# Side-chain swaps in a minibinder against the exodeoxyribonuclease 7 small subunit

Target, the Bacteroidota exodeoxyribonuclease 7 small subunit (possibly one domain of it): MEKIKNYETALSELKTIVSKIENDSVSVDELTKKVERASELMKYCKTVLTKTETEVNSALDDMVDLNEDSND

Starting minibinder, 78 residues: MSYEELKAIIEKLKREQAEYAKKHAGSIKGQKPATLMDIALRLMDKLLEMFKKSDEKDTLEKFILFLMGIFLSIKNSN

In silico complex, binder last:
């Protein structure tokens, strides 16, 4: 299982997979393997997009909580 | 699902991607989701072509439906 390193690398691999599927005659077995990998990459890319918004919001919340303001 | 049902849904999603891209024209934030949605559609199109020709319809349908789920998740943003 190849690890996914970042959004740009994942997107590049996705575009390569799509190009191979569109340009080459592939068997059903090869197609399913490529689509499975593409699906994994797409889930990662979607997570990065959502996580980036969450990380910005969390950083802003931390800035508002500059001191260790605990309810306890 | 039949070929015609899957094709109809994919064509609907193509229109939704086009609308998404137009709403976010000139927006950097909208480019990445629109690109991922387009890639999902291109994969679904190829799977649909194979679905029509292949006896392995159950497996191919599962991948198409999975990609539809990813498409909608990206579009709806969480």
């Amino acid at each position: 299982m190849e690890k996914i390193k970042n959004y740009e690398t994942a997107l590049s691999e996705l575009k390569t997979i799509v190009s191979k599927i569109e340009n080459d005659s592939v068997s059903v077995d090869e197609l399913t393997k490529k689509v499975e990998r593409a699906s994994e990459l797409m889930k990662y890319c979607k997570t990065v997009l959502t996580k980036t918004e969450t990380e910005v919001n969390s950083a802003l919340d931390d800035m508002v909580d500059l001191n260790e303001d605990s309810n306890d | 699902m039949s070929y015609e049902e899957l094709k109809a849904i994919i064509e609907k999603l193509k229109r939704e991607q086009a609308e998404y891209a137009k709403k976010h024209a000139g927006s950097i934030k909208g480019q990445k989701p629109a690109t991922l949605m387009d890639i999902a559609l291109r994969l679904m199109d190829k799977l649909l072509e194979m679905f029509k020709k292949s006896d392995e319809k159950d497996t191919l349908e599962k991948f198409i439906l999975f990609l539809m789920g990813i498409f909608l998740s990206i579009k709806n943003s969480n």

The site is mostly helical. The target presents hydrophobic side chains, including L14, I21, L31, V35, M42 and L49, bordered by charged ones such as E22, K46 and E53. The binder meets them with helices 2 and 3.

All structures and outcomes here are computed rather than measured, with each swap judged from a prediction of the interface. Every round is compared with the parent, meaning the best design so far.

1. P33->F, in helix 2, is predicted to improve binding. Proline contacts only target L49, while phenylalanine also reaches target K46. A larger hydrophobic side chain and a backbone better suited to a helix could both contribute. The swap is carried forward.

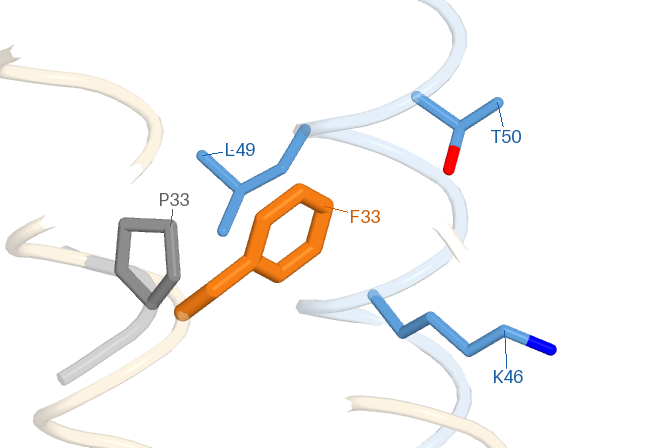
P33->F near target K46, L49 and T50, with the old side chain gray, the new one orange and target residues blue. The close-ups each come from a single predicted structure, whose polar contacts are dashed; the discussion ignores those that don't recur across predictions.

2. F33->I leaves predicted affinity about the same. Isoleucine keeps target L49 but gives up target K46, which suggests that the ring's extra reach matters less than having a sizeable hydrophobic residue in place of proline. The parent keeps F33.

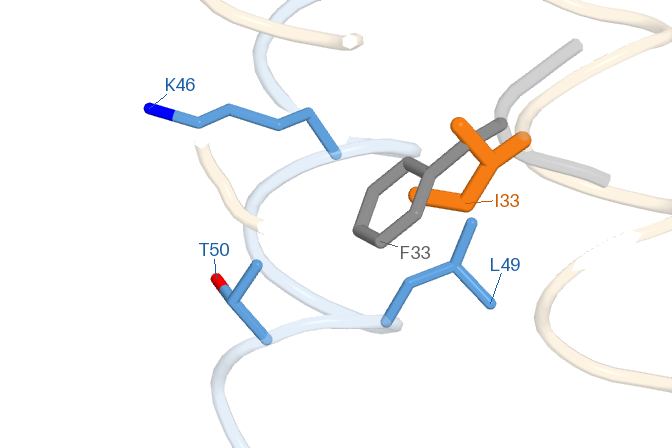
F33->I beside target K46, L49 and T50.

3. With L36->W in helix 2, predicted binding is much weaker. Leucine rests against target C45, whereas the tryptophan variant cannot be placed reliably, so its contacts are unknown. The indole is probably too bulky for this spot, and L36 stays.

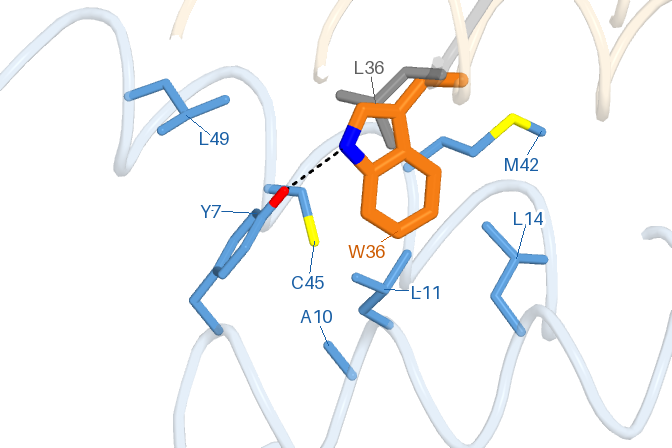
L36->W with target Y7, L14, M42, C45 and L49.

4. K29->R, in helix 2, makes no real difference to predicted binding. Lysine forms a salt bridge with target E53, while arginine only grazes target L49, T52 and E53. The bridge therefore seems to be worth little. The parent is unchanged.

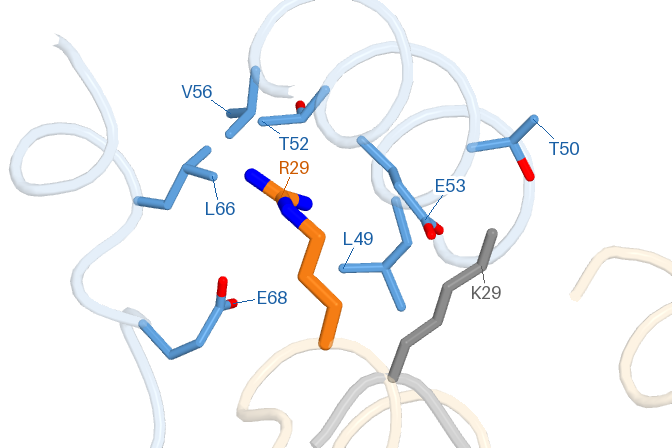
K29->R near target L49, T52, E53 and V56.

5. L36->A sharply decreases predicted affinity. In place of a complex with leucine against target C45, there is no dependable binding arrangement. Alanine probably leaves a gap, and together with round 3 this points to a narrow size preference. The swap is dropped.

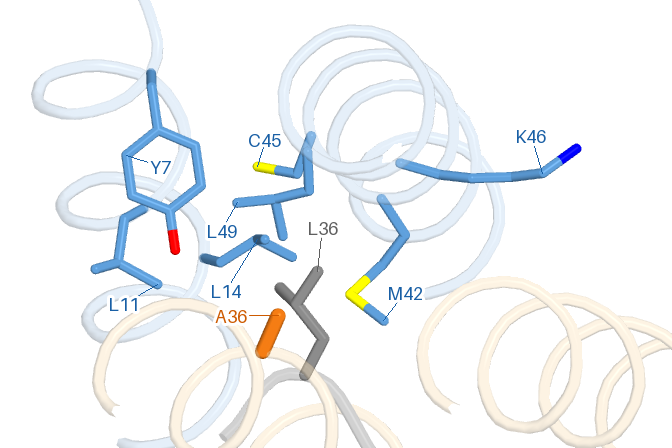
L36->A with target L14, M42, C45, K46 and L49.

6. I74->Q, in helix 3, is computed to be unfavorable. Isoleucine lies against target K46, but glutamine only brushes that residue and target M42. New contacts from binder F33 to target T50 and binder S77 to target K46, the latter a hydrogen bond, do not compensate. The lysine's long hydrocarbon stem likely prefers a nonpolar neighbor, and I74 is retained.

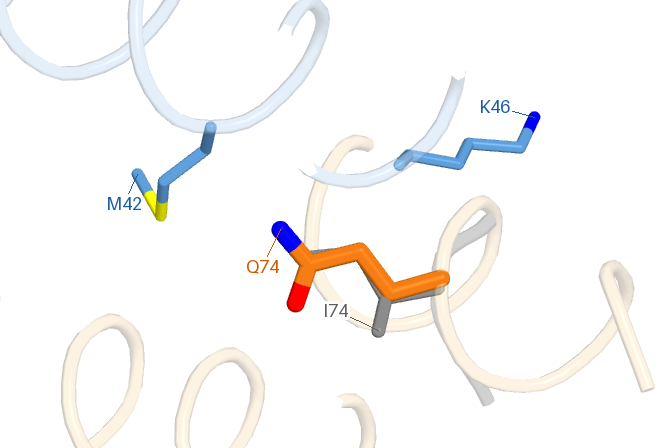
I74->Q beside target M42 and K46.

7. L36->I is an equally good predicted binder. Isoleucine preserves the contact with target C45 and adds target M42, while binder R42 settles against target E22. Matching leucine's size and hydrophobicity appears sufficient, and the added contacts bring no clear benefit. The parent keeps leucine.

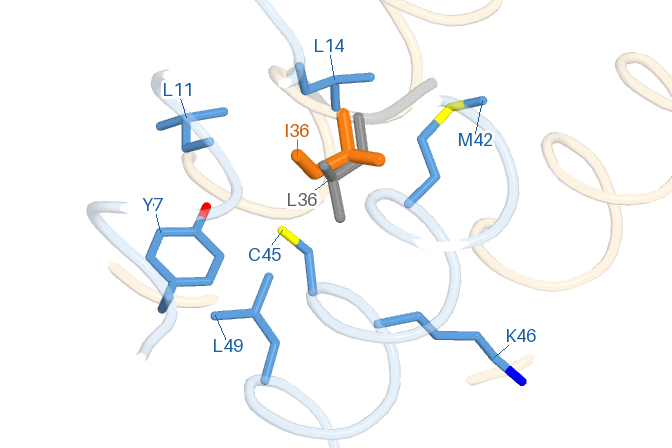
L36->I with target L14, M42, C45, K46 and L49.

8. K46->H/S77->Q, in binder helices 2 and 3, is computed to be neutral. Histidine retains the lysine's contacts with target I21 and E22 and adds a hydrogen bond to the I21 backbone. Serine hardly reaches target K46 and T50, whereas glutamine leans on the first and hydrogen-bonds to the second. These bonds may merely replace ones made with water. Neither swap is kept.

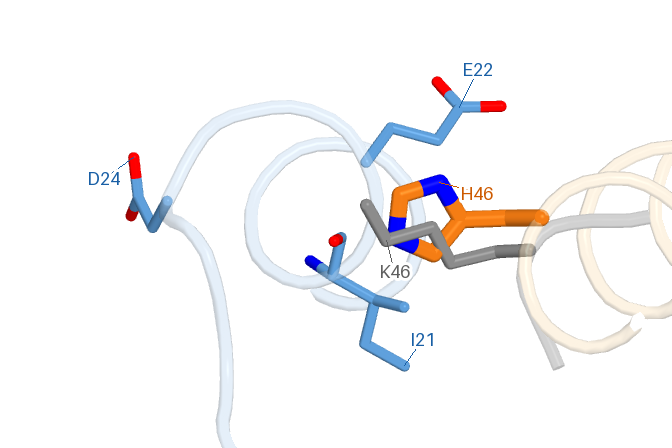
Binder K46->H near target I21, E22 and D24.

9. Predicted binding holds steady with F33->M. Like isoleucine, methionine covers target L49 and lets go of target K46. Three differently shaped hydrophobic residues now perform alike, so an aromatic ring seems optional here. F33 remains.

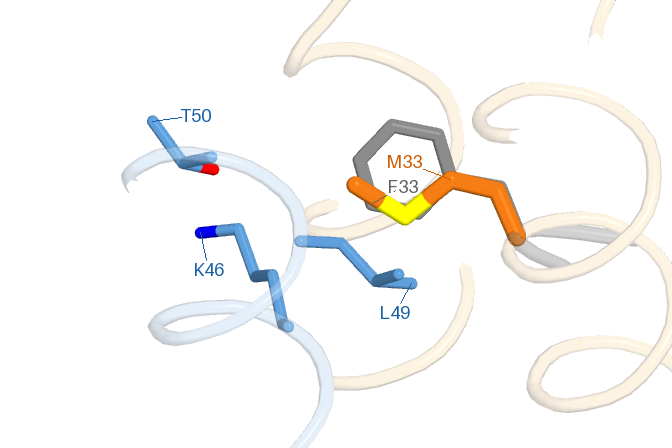
F33->M beside target K46, L49 and T50.

10. K32->L/L36->T, both in helix 2, gives a far poorer predicted binder. L32 touches target Y7 and L49 just as lysine does, while T36 trades target C45 for M42, and binder S73 gains contact with target K46. Given round 5, the smaller, more polar threonine is the likelier cause, although neither swap is tested alone. Both are discarded.

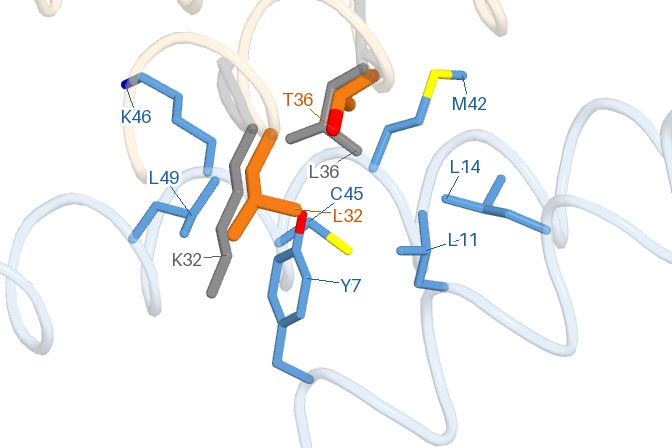
K32->L/L36->T with target Y7, M42, C45 and L49.

11. R42->G/F63->L, in helices 2 and 3, has little effect on predicted affinity. Glycine loses the arginine's contact with target V18 and its salt bridge to target E22. Leucine meets target T32 and V35, as phenylalanine does. Either the bridge and the ring are both dispensable, or the two swaps offset each other. The parent stands.

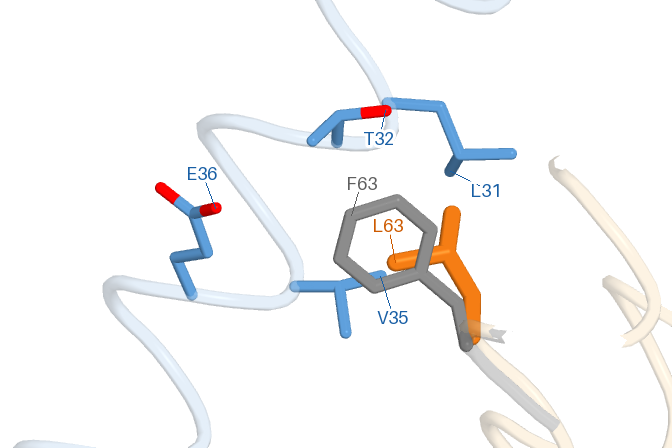
F63->L near target L31, T32, V35 and E36.

12. Predicted affinity increases with F63->I. Isoleucine holds target V35 but releases T32. Elsewhere, binder K29 gains a hydrogen bond to the backbone of target L49, and binder L47 loses target V35. These contacts do not readily explain the gain, though a compact side chain might let the helices sit together better. I63 joins the parent.

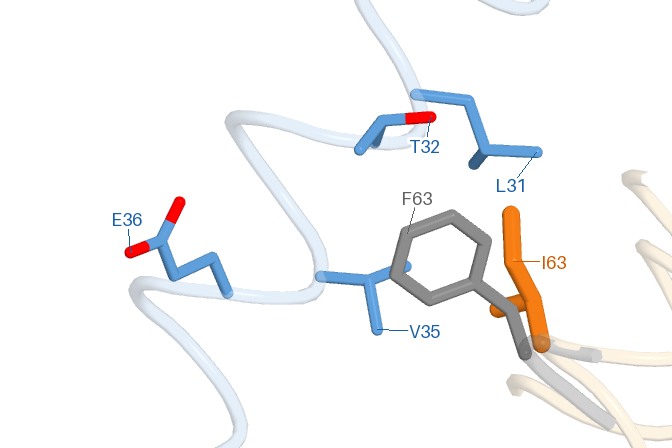
F63->I near target L31, T32, V35 and E36.

13. K29->I/A40->I, both in helix 2, makes predicted binding stronger. I29 exchanges the lysine's contact and backbone hydrogen bond with target L49 for contacts with target T52, E53 and V56. I40 sits against target M42, which alanine scarcely reaches. The surroundings shift too: binder L36 picks up target K46, binder L67 moves from target V35 to M42, and binder K32 leaves target Y7. Better hydrophobic coverage is a plausible reason, but the credit cannot be divided between the swaps. Both are carried forward.

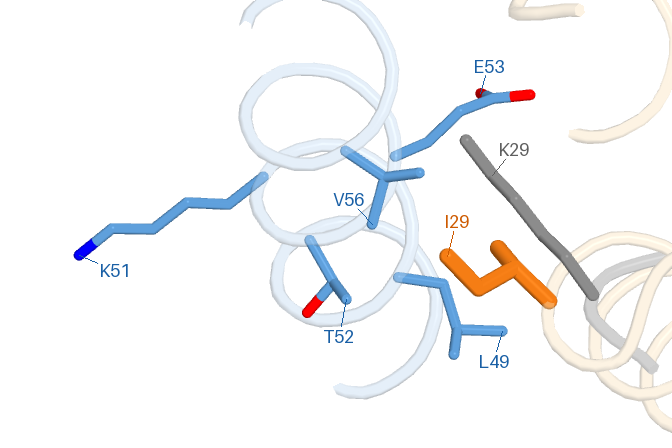
K29->I with target L49, T52, E53 and V56.

14. I74->Q, now on the updated parent, is predicted to impair binding severely. Glutamine still lies against target K46, while binder L36 loses that residue and binder K32 regains target Y7. The direction matches round 6, suggesting that position 74 needs nonpolar character as well as reach. I74 stays.

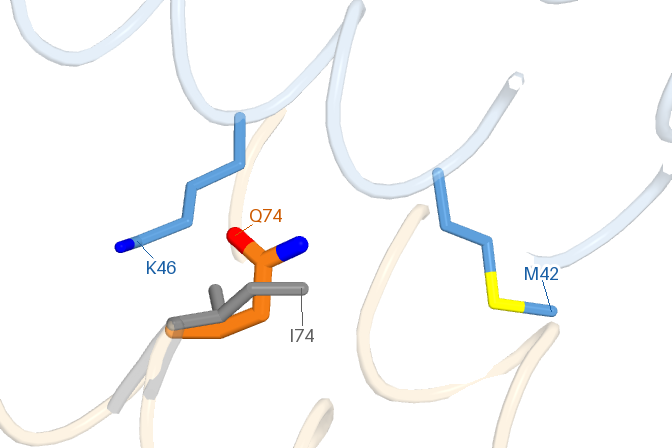
I74->Q on the updated parent, beside target M42 and K46.

15. I70->Y, in helix 3, decreases predicted affinity. Isoleucine spans target S39, M42 and K43, and tyrosine keeps only M42, although binder K32 again meets target Y7. The ring with its polar hydroxyl may be hard to seat along this stretch of helix. The swap is not kept.

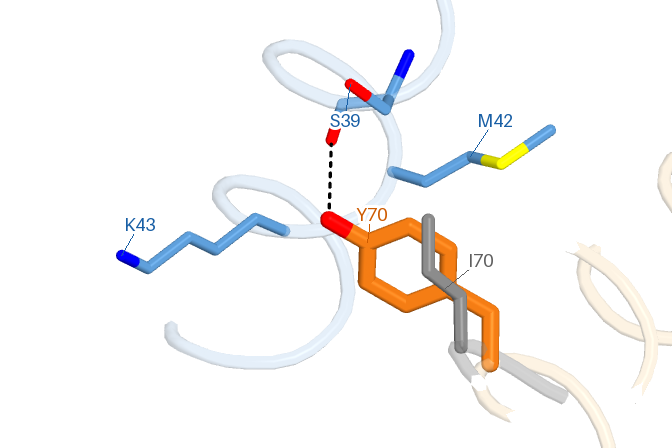
I70->Y near target S39, M42 and K43.

16. I29->Y/F33->A is a poorer predicted binder. Tyrosine retains target T52 but loses E53 and V56, and alanine only skims target L49, which phenylalanine covers. Binder L36 also loses target K46, while binder K32 picks up target Y7. Both swapped positions give up contact, so either could be responsible. The parent is unchanged.

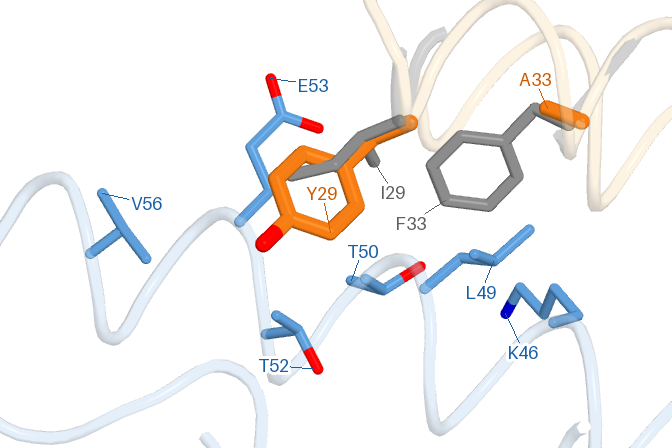
I29->Y/F33->A with target L49, T52, E53 and V56.

17. Predicted binding is weaker with L36->M/N78->R. Methionine keeps target C45 and exchanges target K46 for M42. At the binder's C terminus, arginine forms a salt bridge with target E53, which asparagine hardly contacts. Binder I70 loses target K43, and binder K32 gains target Y7. Flexible methionine may cost more than a terminal salt bridge returns, though the pair leaves this unresolved. Neither is retained.

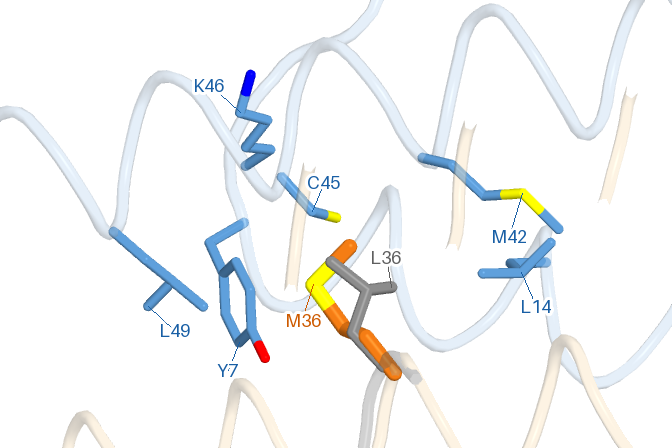
L36->M with target M42, C45, K46 and L49.

18. I70->F leaves predicted binding essentially unchanged. Phenylalanine keeps target M42 and K43 and trades target S39 for K46, while binder K32 reaches target Y7. A ring evidently fits, which suggests that the hydroxyl is the difficulty in round 15. The parent keeps I70.

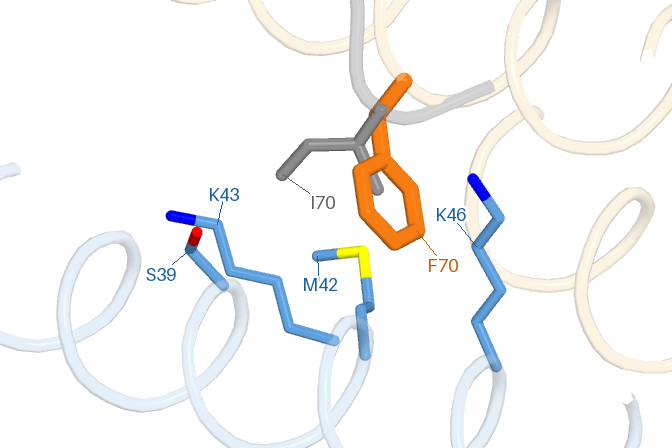
I70->F near target S39, M42, K43 and K46.

The best design overall is the parent from round 13. It carries K29->I/P33->F/A40->I/F63->I, has a confidently modelled interface, and is a far better predicted binder than the start.

Final sequence: MSYEELKAIIEKLKREQAEYAKKHAGSIIGQKFATLMDIILRLMDKLLEMFKKSDEKDTLEKIILFLMGIFLSIKNSN

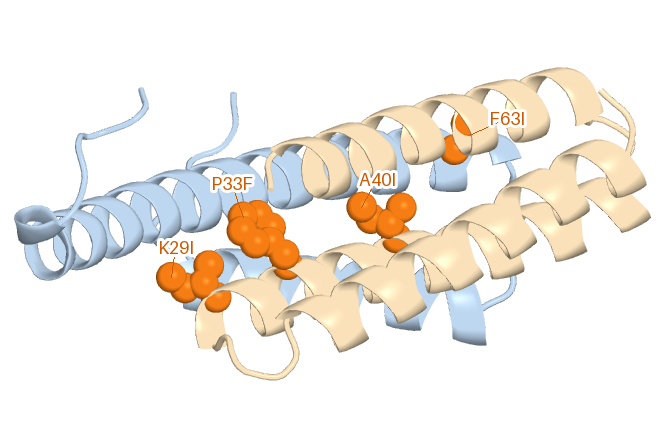
The final complex, with the target pale blue, the binder pale orange and side chains that differ from the start as orange spheres.

For this target, the predictions favor well-fitted hydrophobic side chains along the helical surface from target V35 to V56. On binder helix 2, position 36 is particularly selective, preferring leucine or isoleucine against target C45. Position 33 accepts phenylalanine, isoleucine or methionine over target L49. Isoleucines at 29 and 40 are favored as a pair, facing target V56 and M42 respectively. On binder helix 3, the preferences are isoleucine at 63 against target V35, isoleucine or phenylalanine at 70 against target M42 and K43, and isoleucine at 74 along target K46.

The predictions argue against proline at binder position 33, very small or very large residues at 36, tyrosine at 70 and glutamine at 74. Threonine or methionine at 36, tyrosine at 29 and alanine at 33 are suspect, but appear only in paired swaps. Variants whose new side chains add hydrogen bonds or a salt bridge at the edges show no gain in predicted affinity, so nonpolar fit deserves attention first.